The binder covers a patch of an SRCR domain-containing protein from Atherinomorphae fish where short strands meet several loops. The surface offers exposed nonpolar side chains, backbone groups free to form hydrogen bonds, and an acidic loop at one edge. Every structure and every effect on binding described here comes from computation, not experiment.

Target sequence: MFLLLIQVQIRLAGAGLPRCSGRVEVYQNSTWGTVCDDNWDLNNANVVCRELGCGTAVTATIGSIFGQGTGQIWLNDVSCSGNEASLTQCQHGGFGTRDCGHCEDAGVVCSGKMYFYF

Starting binder, a 93-residue minibinder: SKKRLRRYEEQFEQFMEYVEELKDEEVDEEEYEFYMEIFRRIIKAYLKYLNDDDDDYDDFDDEEDKKEAKEVYEEMKKKFEEFEKKLRELEEQ

Helix 1 of the binder runs from the target's acidic D37, which pairs with binder R4 and R7, past target I62 and T61 to V58. Helix 2 lays F34, I38 and R41 over a region that includes target L17, V109, I65 and F66. Each mutant is made from the current lead and compared with it, beginning with this starting design. All mutations are in the binder.

The first mutant combines R4L and F15W and is predicted to destabilize the complex severely. In the lead, R4 forms a salt bridge with target D37 and F15 rests on target V58. Leucine removes a charge and tryptophan adds bulk, but the mutant cannot be placed reliably on the target, so neither change can be singled out.

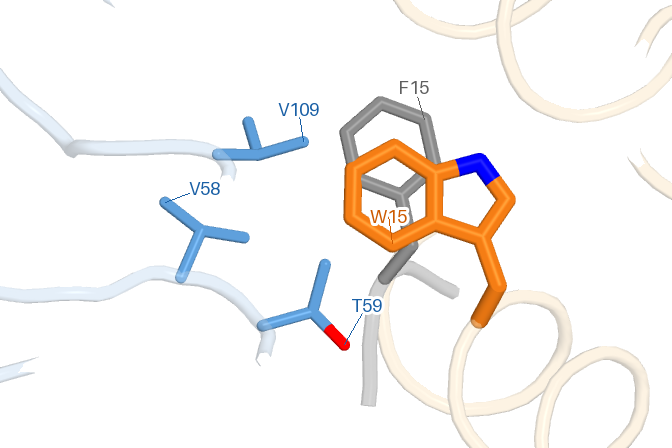
F15W near target V58, T59 and V109, with the old side chain in gray, the new one in orange and target residues in blue. In every panel, a dashed line is a polar contact in that particular model; only those that persist from model to model count as bonds in the text.

Y8M leaves predicted stability about where it was. Tyrosine lies against target I62 and G63, while methionine keeps only I62, and binder R4 picks up a salt bridge to target E104. The aromatic ring seems dispensable here, although this mutant is not carried forward.

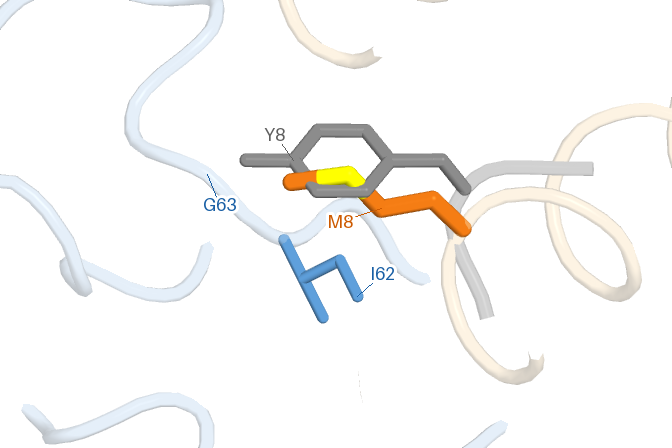
Y8M beside target I62 and G63.

Together, Y18W and R41D are predicted to destabilize the complex. Tryptophan retains the tyrosine's contact with target V58 and also reaches S111. The short aspartate only grazes target I65, where arginine both lay against the side chain and hydrogen-bonded to the backbone. That loss is a plausible cause, but the tryptophan may contribute.

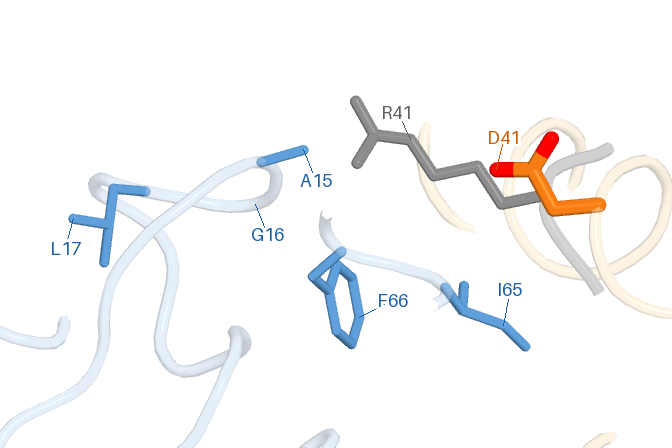
R41D with target A15, G16, L17, I65 and F66.

Q14V is also predicted to be destabilizing. Glutamine in helix 1 touches target L42 and hydrogen-bonds to the backbone of A60, whereas valine meets only T59. A short, branched hydrocarbon has neither the reach nor the amide for that role, which probably accounts for the result.

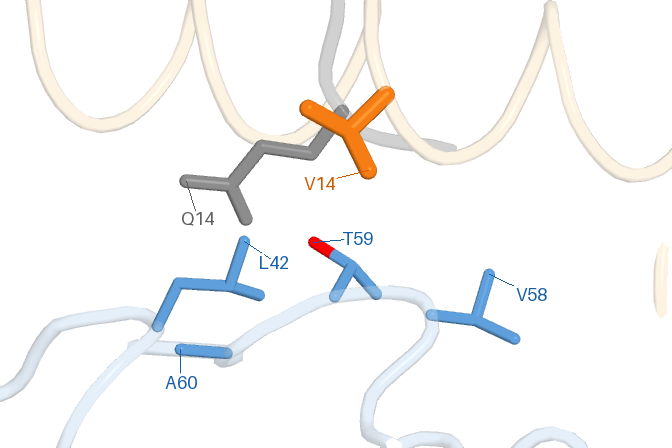
Q14V among target L42, V58, T59 and A60.

With R4K, the computed stability hardly moves. Lysine preserves the salt bridge to target D37 and adds one to E104, so either basic residue can serve this acidic edge in the starting design. The lead keeps its arginine.

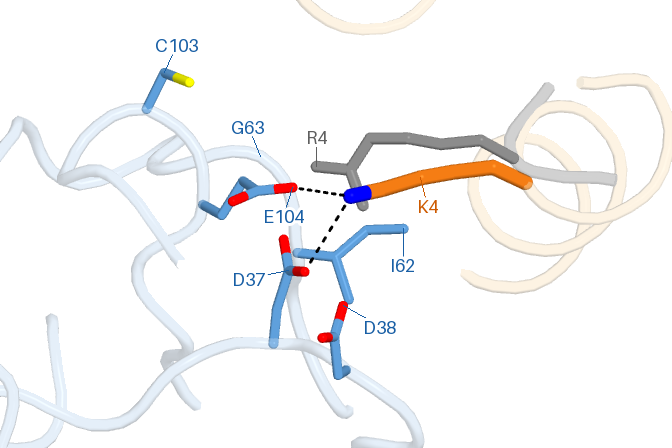
R4K facing target D37, I62 and E104.

R4Q likewise makes no appreciable difference to predicted stability. The neutral glutamine gives up the salt bridge with target D37 and merely brushes I62. In this background the charge at position 4 appears to matter little, perhaps because exposed ion pairs compete with water.

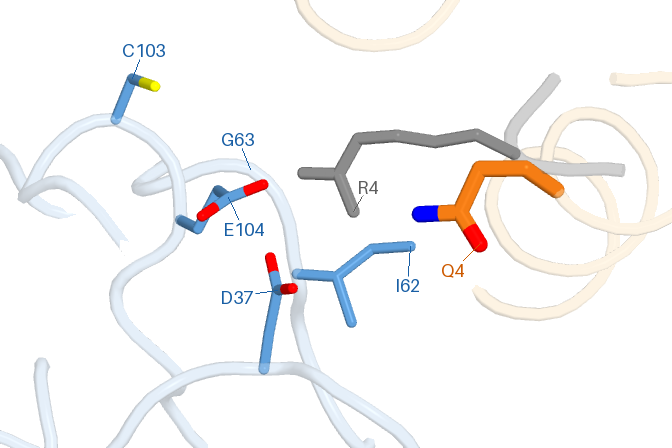
R4Q near target D37, I62 and E104.

The pair F15K and R41K is predicted to destabilize the complex greatly. It replaces the ring on target V58 with a charged chain, and the arginine at target I65 with a residue that has fewer hydrogen-bond donors. No trustworthy binding geometry emerges, leaving the share of each mutation unknown.

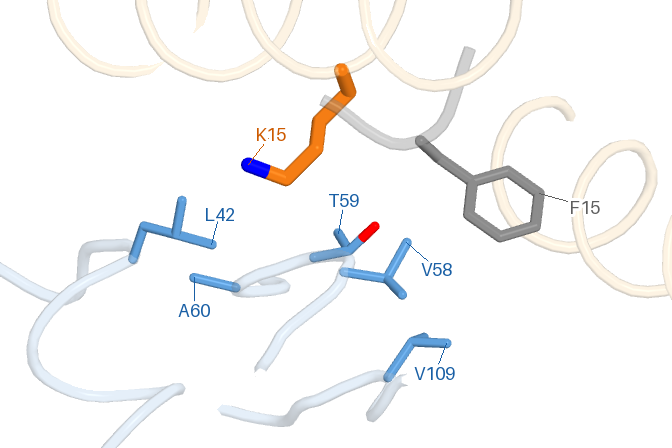
F15K with target L42, V58, T59, A60 and V109.

Combining Y18A with F34R is predicted to stabilize the complex. Alanine still touches target V58 despite its size. In helix 2, F34 lay against target L17, R19, S21 and V109; arginine instead lies along P18 and R19 and hydrogen-bonds to S21 and to the backbone of R19, C110 and S111. Its guanidinium group suits exposed carbonyl oxygens, which may outweigh the nearby positive charge of target R19.

Contacts change around these sites too: binder E37 and I38 meet target P18, while binder F15 draws away from target V58. The gain belongs to the two mutations jointly, and both are carried into the new lead.

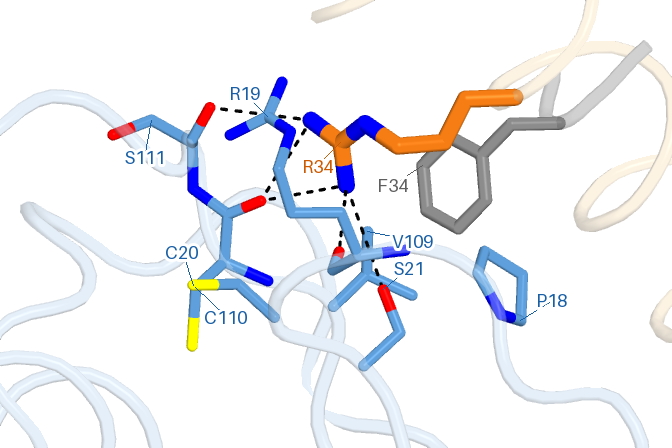
F34R with target P18, R19, S21, C110 and S111.

On this lead, Q14N is predicted to destabilize the complex. Asparagine keeps the amide but is one methylene shorter, and it loses target L42 and the hydrogen bond to the A60 backbone, retaining only a faint contact with T59. Reach may matter in this background, though contacts also change as far away as binder R34.

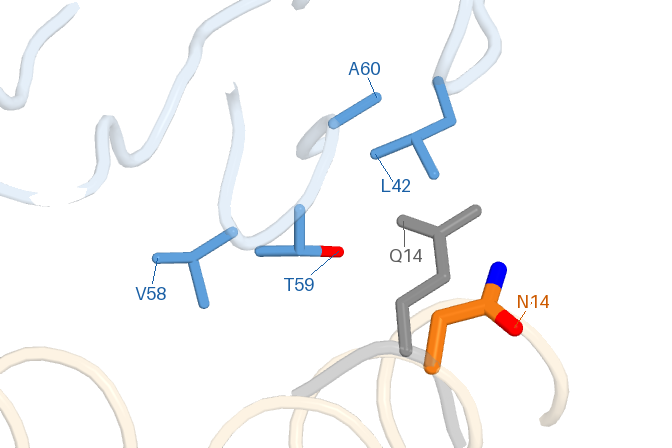
Q14N beside target L42, V58, T59 and A60.

A predicted destabilization also follows R34K. Lysine settles against target L17 and P18 and makes none of the arginine's hydrogen bonds to S21 or the surrounding backbone. Because the charge is unchanged, this single mutation suggests that the shape and hydrogen-bonding capacity of the guanidinium group are what count.

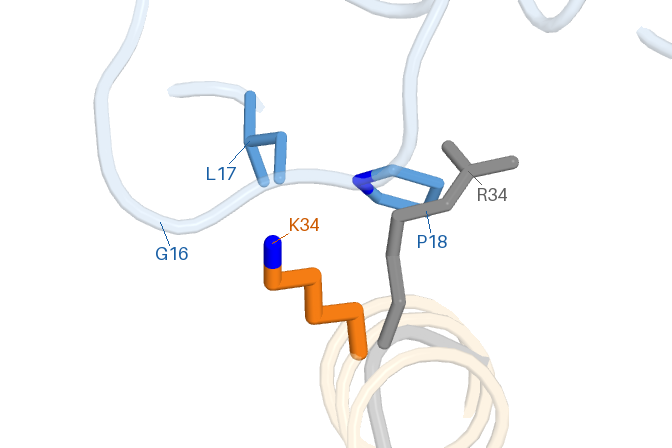
R34K near target G16, L17 and P18, with the old binder laid onto the new pose.

K48R, farther along helix 2, is predicted to make the complex less stable. Lysine is only in glancing contact with target Q68, and arginine forms a hydrogen bond to the backbone of G63. That local change does not explain the outcome, but elsewhere binder Q14 leaves target L42 and binder E31 loses a salt bridge with target R19. A new bond need not mean a better interface.

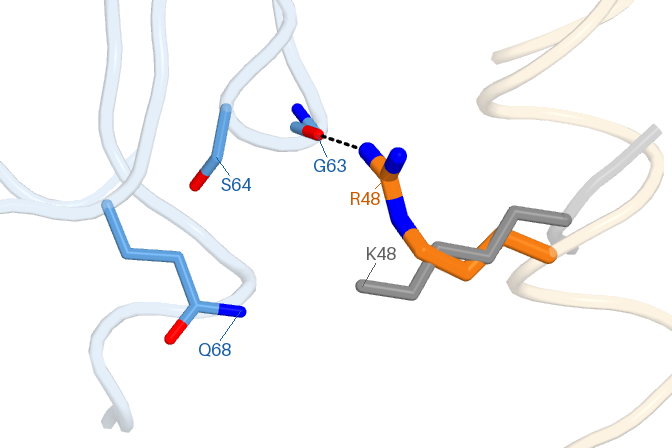
K48R with target G63, S64 and Q68.

For R4H with R34M, the prediction is a large destabilization. Histidine holds no consistent contact in place of the salt bridge to target D37, and methionine only skims target S21. Losing the hydrogen bonds at position 34 fits the lysine result, although both ends of the interface change at once.

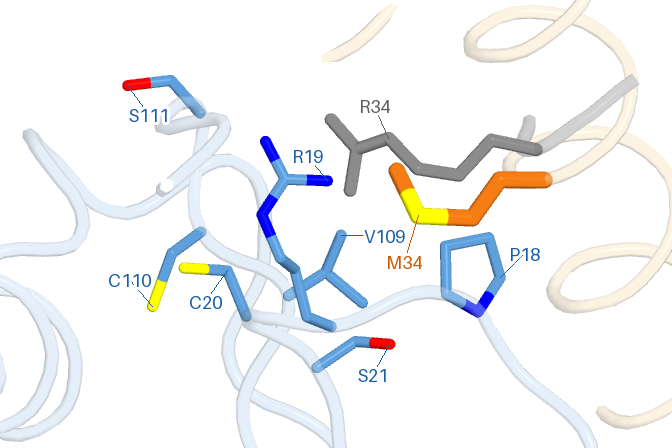
R34M with target P18, R19, S21, C110 and S111.

Q11K and A45M together are predicted to destabilize the complex sharply. Glutamine lies on target T61 and hydrogen-bonds to the I62 backbone; lysine touches I62 and bonds to the W40 backbone instead. Binder R7 loses its own bond to W40, and binder Q14 loses target L42 and A60. Methionine at 45 contacts target I65 just as alanine did. Lysine may be disturbing its neighbors, but the added bulk at 45 cannot be excluded.

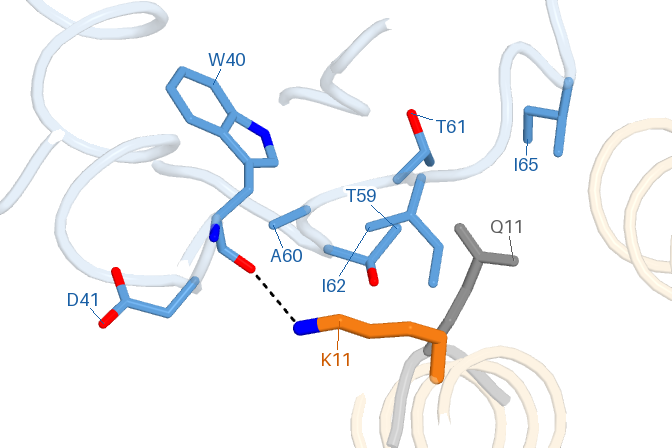
Q11K among target W40, T61, I62 and I65.

The mutant carrying R7K and Y35N is predicted to be destabilizing. Lysine keeps target I62 and the hydrogen bond to the D37 backbone, but misses the W40 backbone that arginine also bonds to. Asparagine gives up the tyrosine's marginal contact with target V58. Either loss could contribute, as could that of the salt bridge between binder E31 and target R19.

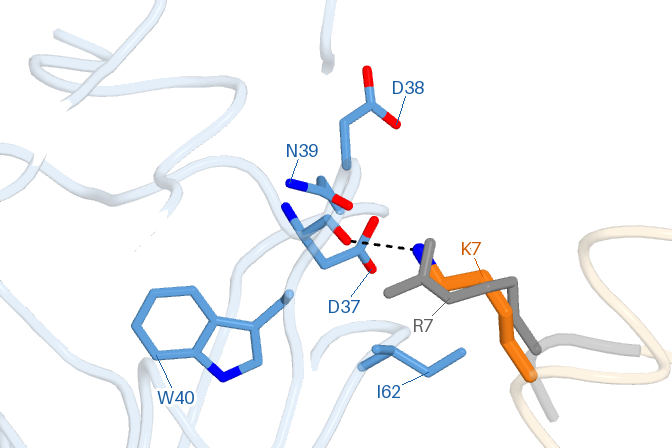
R7K facing target D37, W40 and I62.

Q11M is predicted to stabilize the complex. Methionine sacrifices the glutamine's hydrogen bond to the target I62 backbone, but nestles against T61, I62 and I65. A flexible, nonpolar chain seems to suit the two isoleucines better than an amide does, even though binder R41 also loses its bond to the I65 backbone. This mutant becomes the current lead, carrying Q11M along with Y18A and F34R.

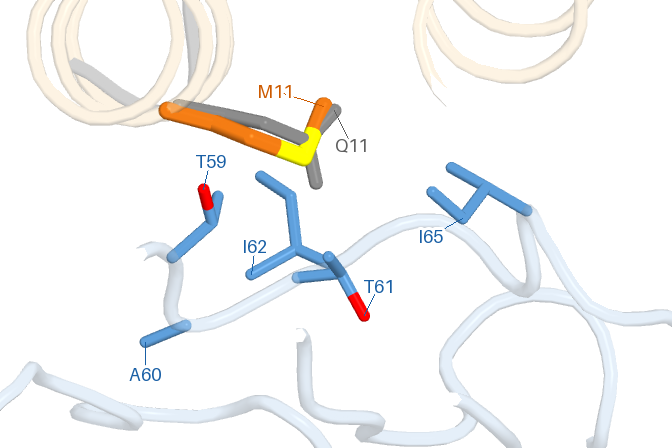
Q11M against target T61, I62 and I65.

Repeated on this lead, Q14N leaves predicted stability essentially unchanged. Asparagine again loses target L42 and A60, but now stays firmly against T59. Binder M11 gains a backbone hydrogen bond to target T59, binder F15 meets the same residue, and binder Y35 meets target V58. These contacts may compensate, so the cost of shortening position 14 appears to depend on its neighbors. The lead retains glutamine.

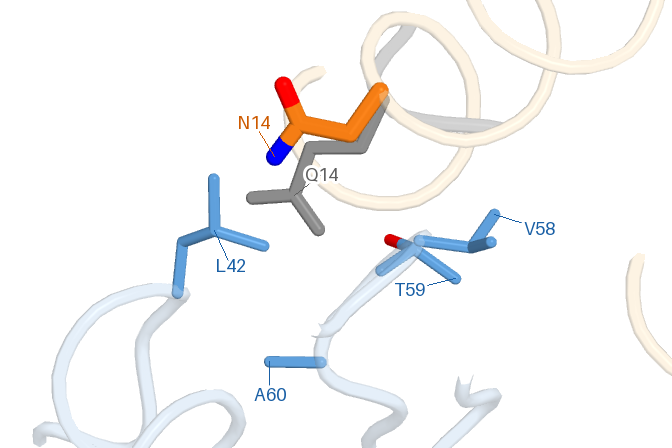
Q14N with target L42, V58, T59 and A60.

Pairing F15L with R34Q is predicted to destabilize the complex. Leucine, like the phenylalanine in this lead, makes only light contact near target V58. Glutamine lies against target G16, L17 and P18 without the arginine's hydrogen bonds. The binder shifts on the target, and its R7 loses both the salt bridge and the backbone bond to target D37. Either mutation could drive that movement.

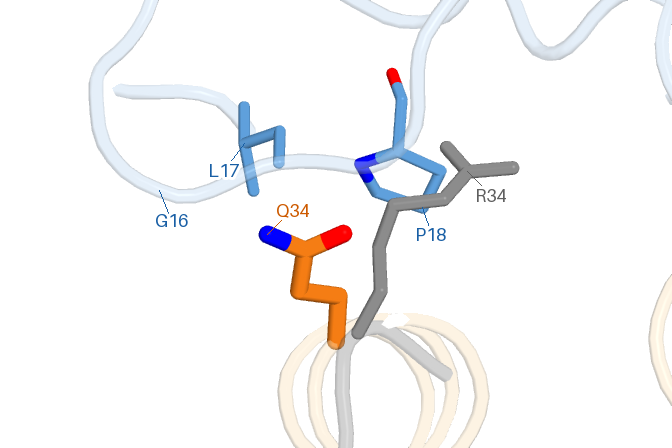
R34Q near target G16, L17 and P18, with the old binder laid onto the new pose.

R4K, made this time on the current lead, is predicted to destabilize the complex strongly. Lysine now finds no lasting partner, so the salt bridge with target D37 disappears, and binder R34 loses its bond to the target S111 backbone. Since both lysine and glutamine were tolerated in the starting design, these contacts hardly explain so large an effect. Tolerance in one background is no guarantee in another.

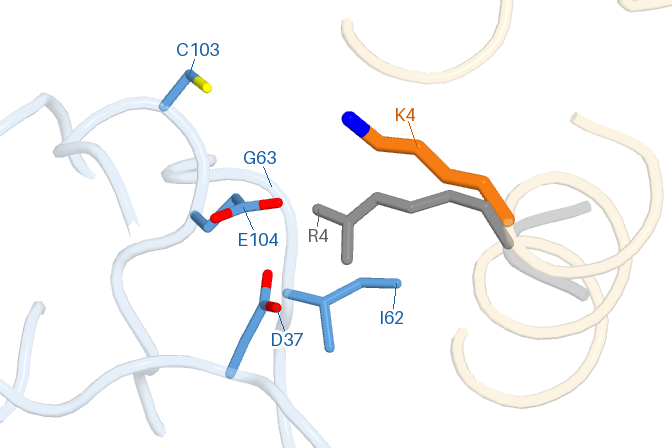
R4K with target D37, I62 and E104.

The complex is predicted to lose stability with F15I. Isoleucine makes firmer contact than phenylalanine, sitting against target T59 and V109 where the ring only grazed V58 and T59. However, binder R7 trades its bonds with target D37 for one to the A60 backbone, and binder M11 leaves target I62. The branched side chain may improve its own fit at the expense of the rest of helix 1.

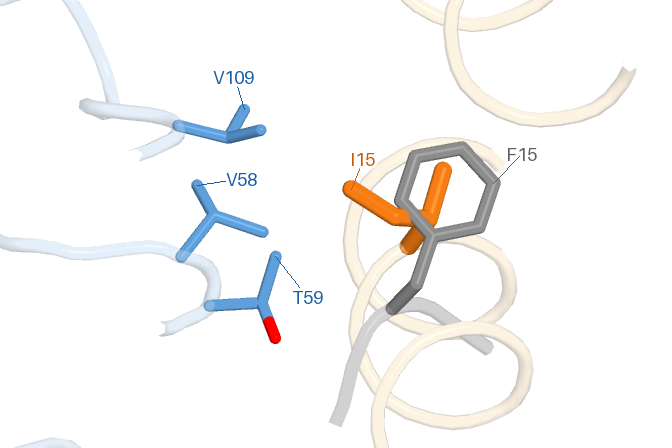
F15I beside target V58, T59 and V109.

The best design overall is therefore the lead carrying Q11M, Y18A and F34R. It is predicted to form a far more stable complex than the starting binder, and its interface is modelled with confidence.

Final sequence: SKKRLRRYEEMFEQFMEAVEELKDEEVDEEEYERYMEIFRRIIKAYLKYLNDDDDDYDDFDDEEDKKEAKEVYEEMKKKFEEFEKKLRELEEQ

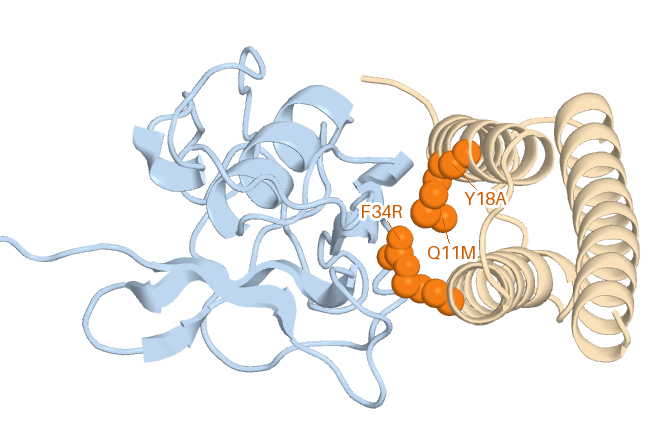
The whole final complex, with the target in pale blue, the binder in pale orange and the side chains that differ from the start as orange spheres.

For this target, the predictions favor a nonpolar center flanked by hydrogen-bonding and charged residues. On helix 1, they favor methionine at 11 against target T61, I62 and I65, and arginines at 4 and 7 facing target D37. Glutamine at 14 reaches target L42 and the A60 backbone, though asparagine is tolerated alongside M11. Position 8 accepts tyrosine or methionine in the starting design, alanine suffices at 18 when paired with R34, and phenylalanine is best kept at 15 despite its light contact.

On helix 2, the predictions favor arginine at 34, bonding to target S21 and the backbone of R19, C110 and S111. The final model supports it with binder E31 paired to target R19, binder E37 and I38 against target P18, and binder R41 and A45 covering target I65, with R41 also bonding to the target A15 and G16 backbone.

The predictions argue against lysine for arginine at 34 or, in the final design, at 4, and against valine at 14, isoleucine at 15 and arginine at 48. Replacing R7 or R41 also fares poorly, although only tested alongside other mutations. Above all, they disfavor changes that win a local contact while loosening the rest of the interface.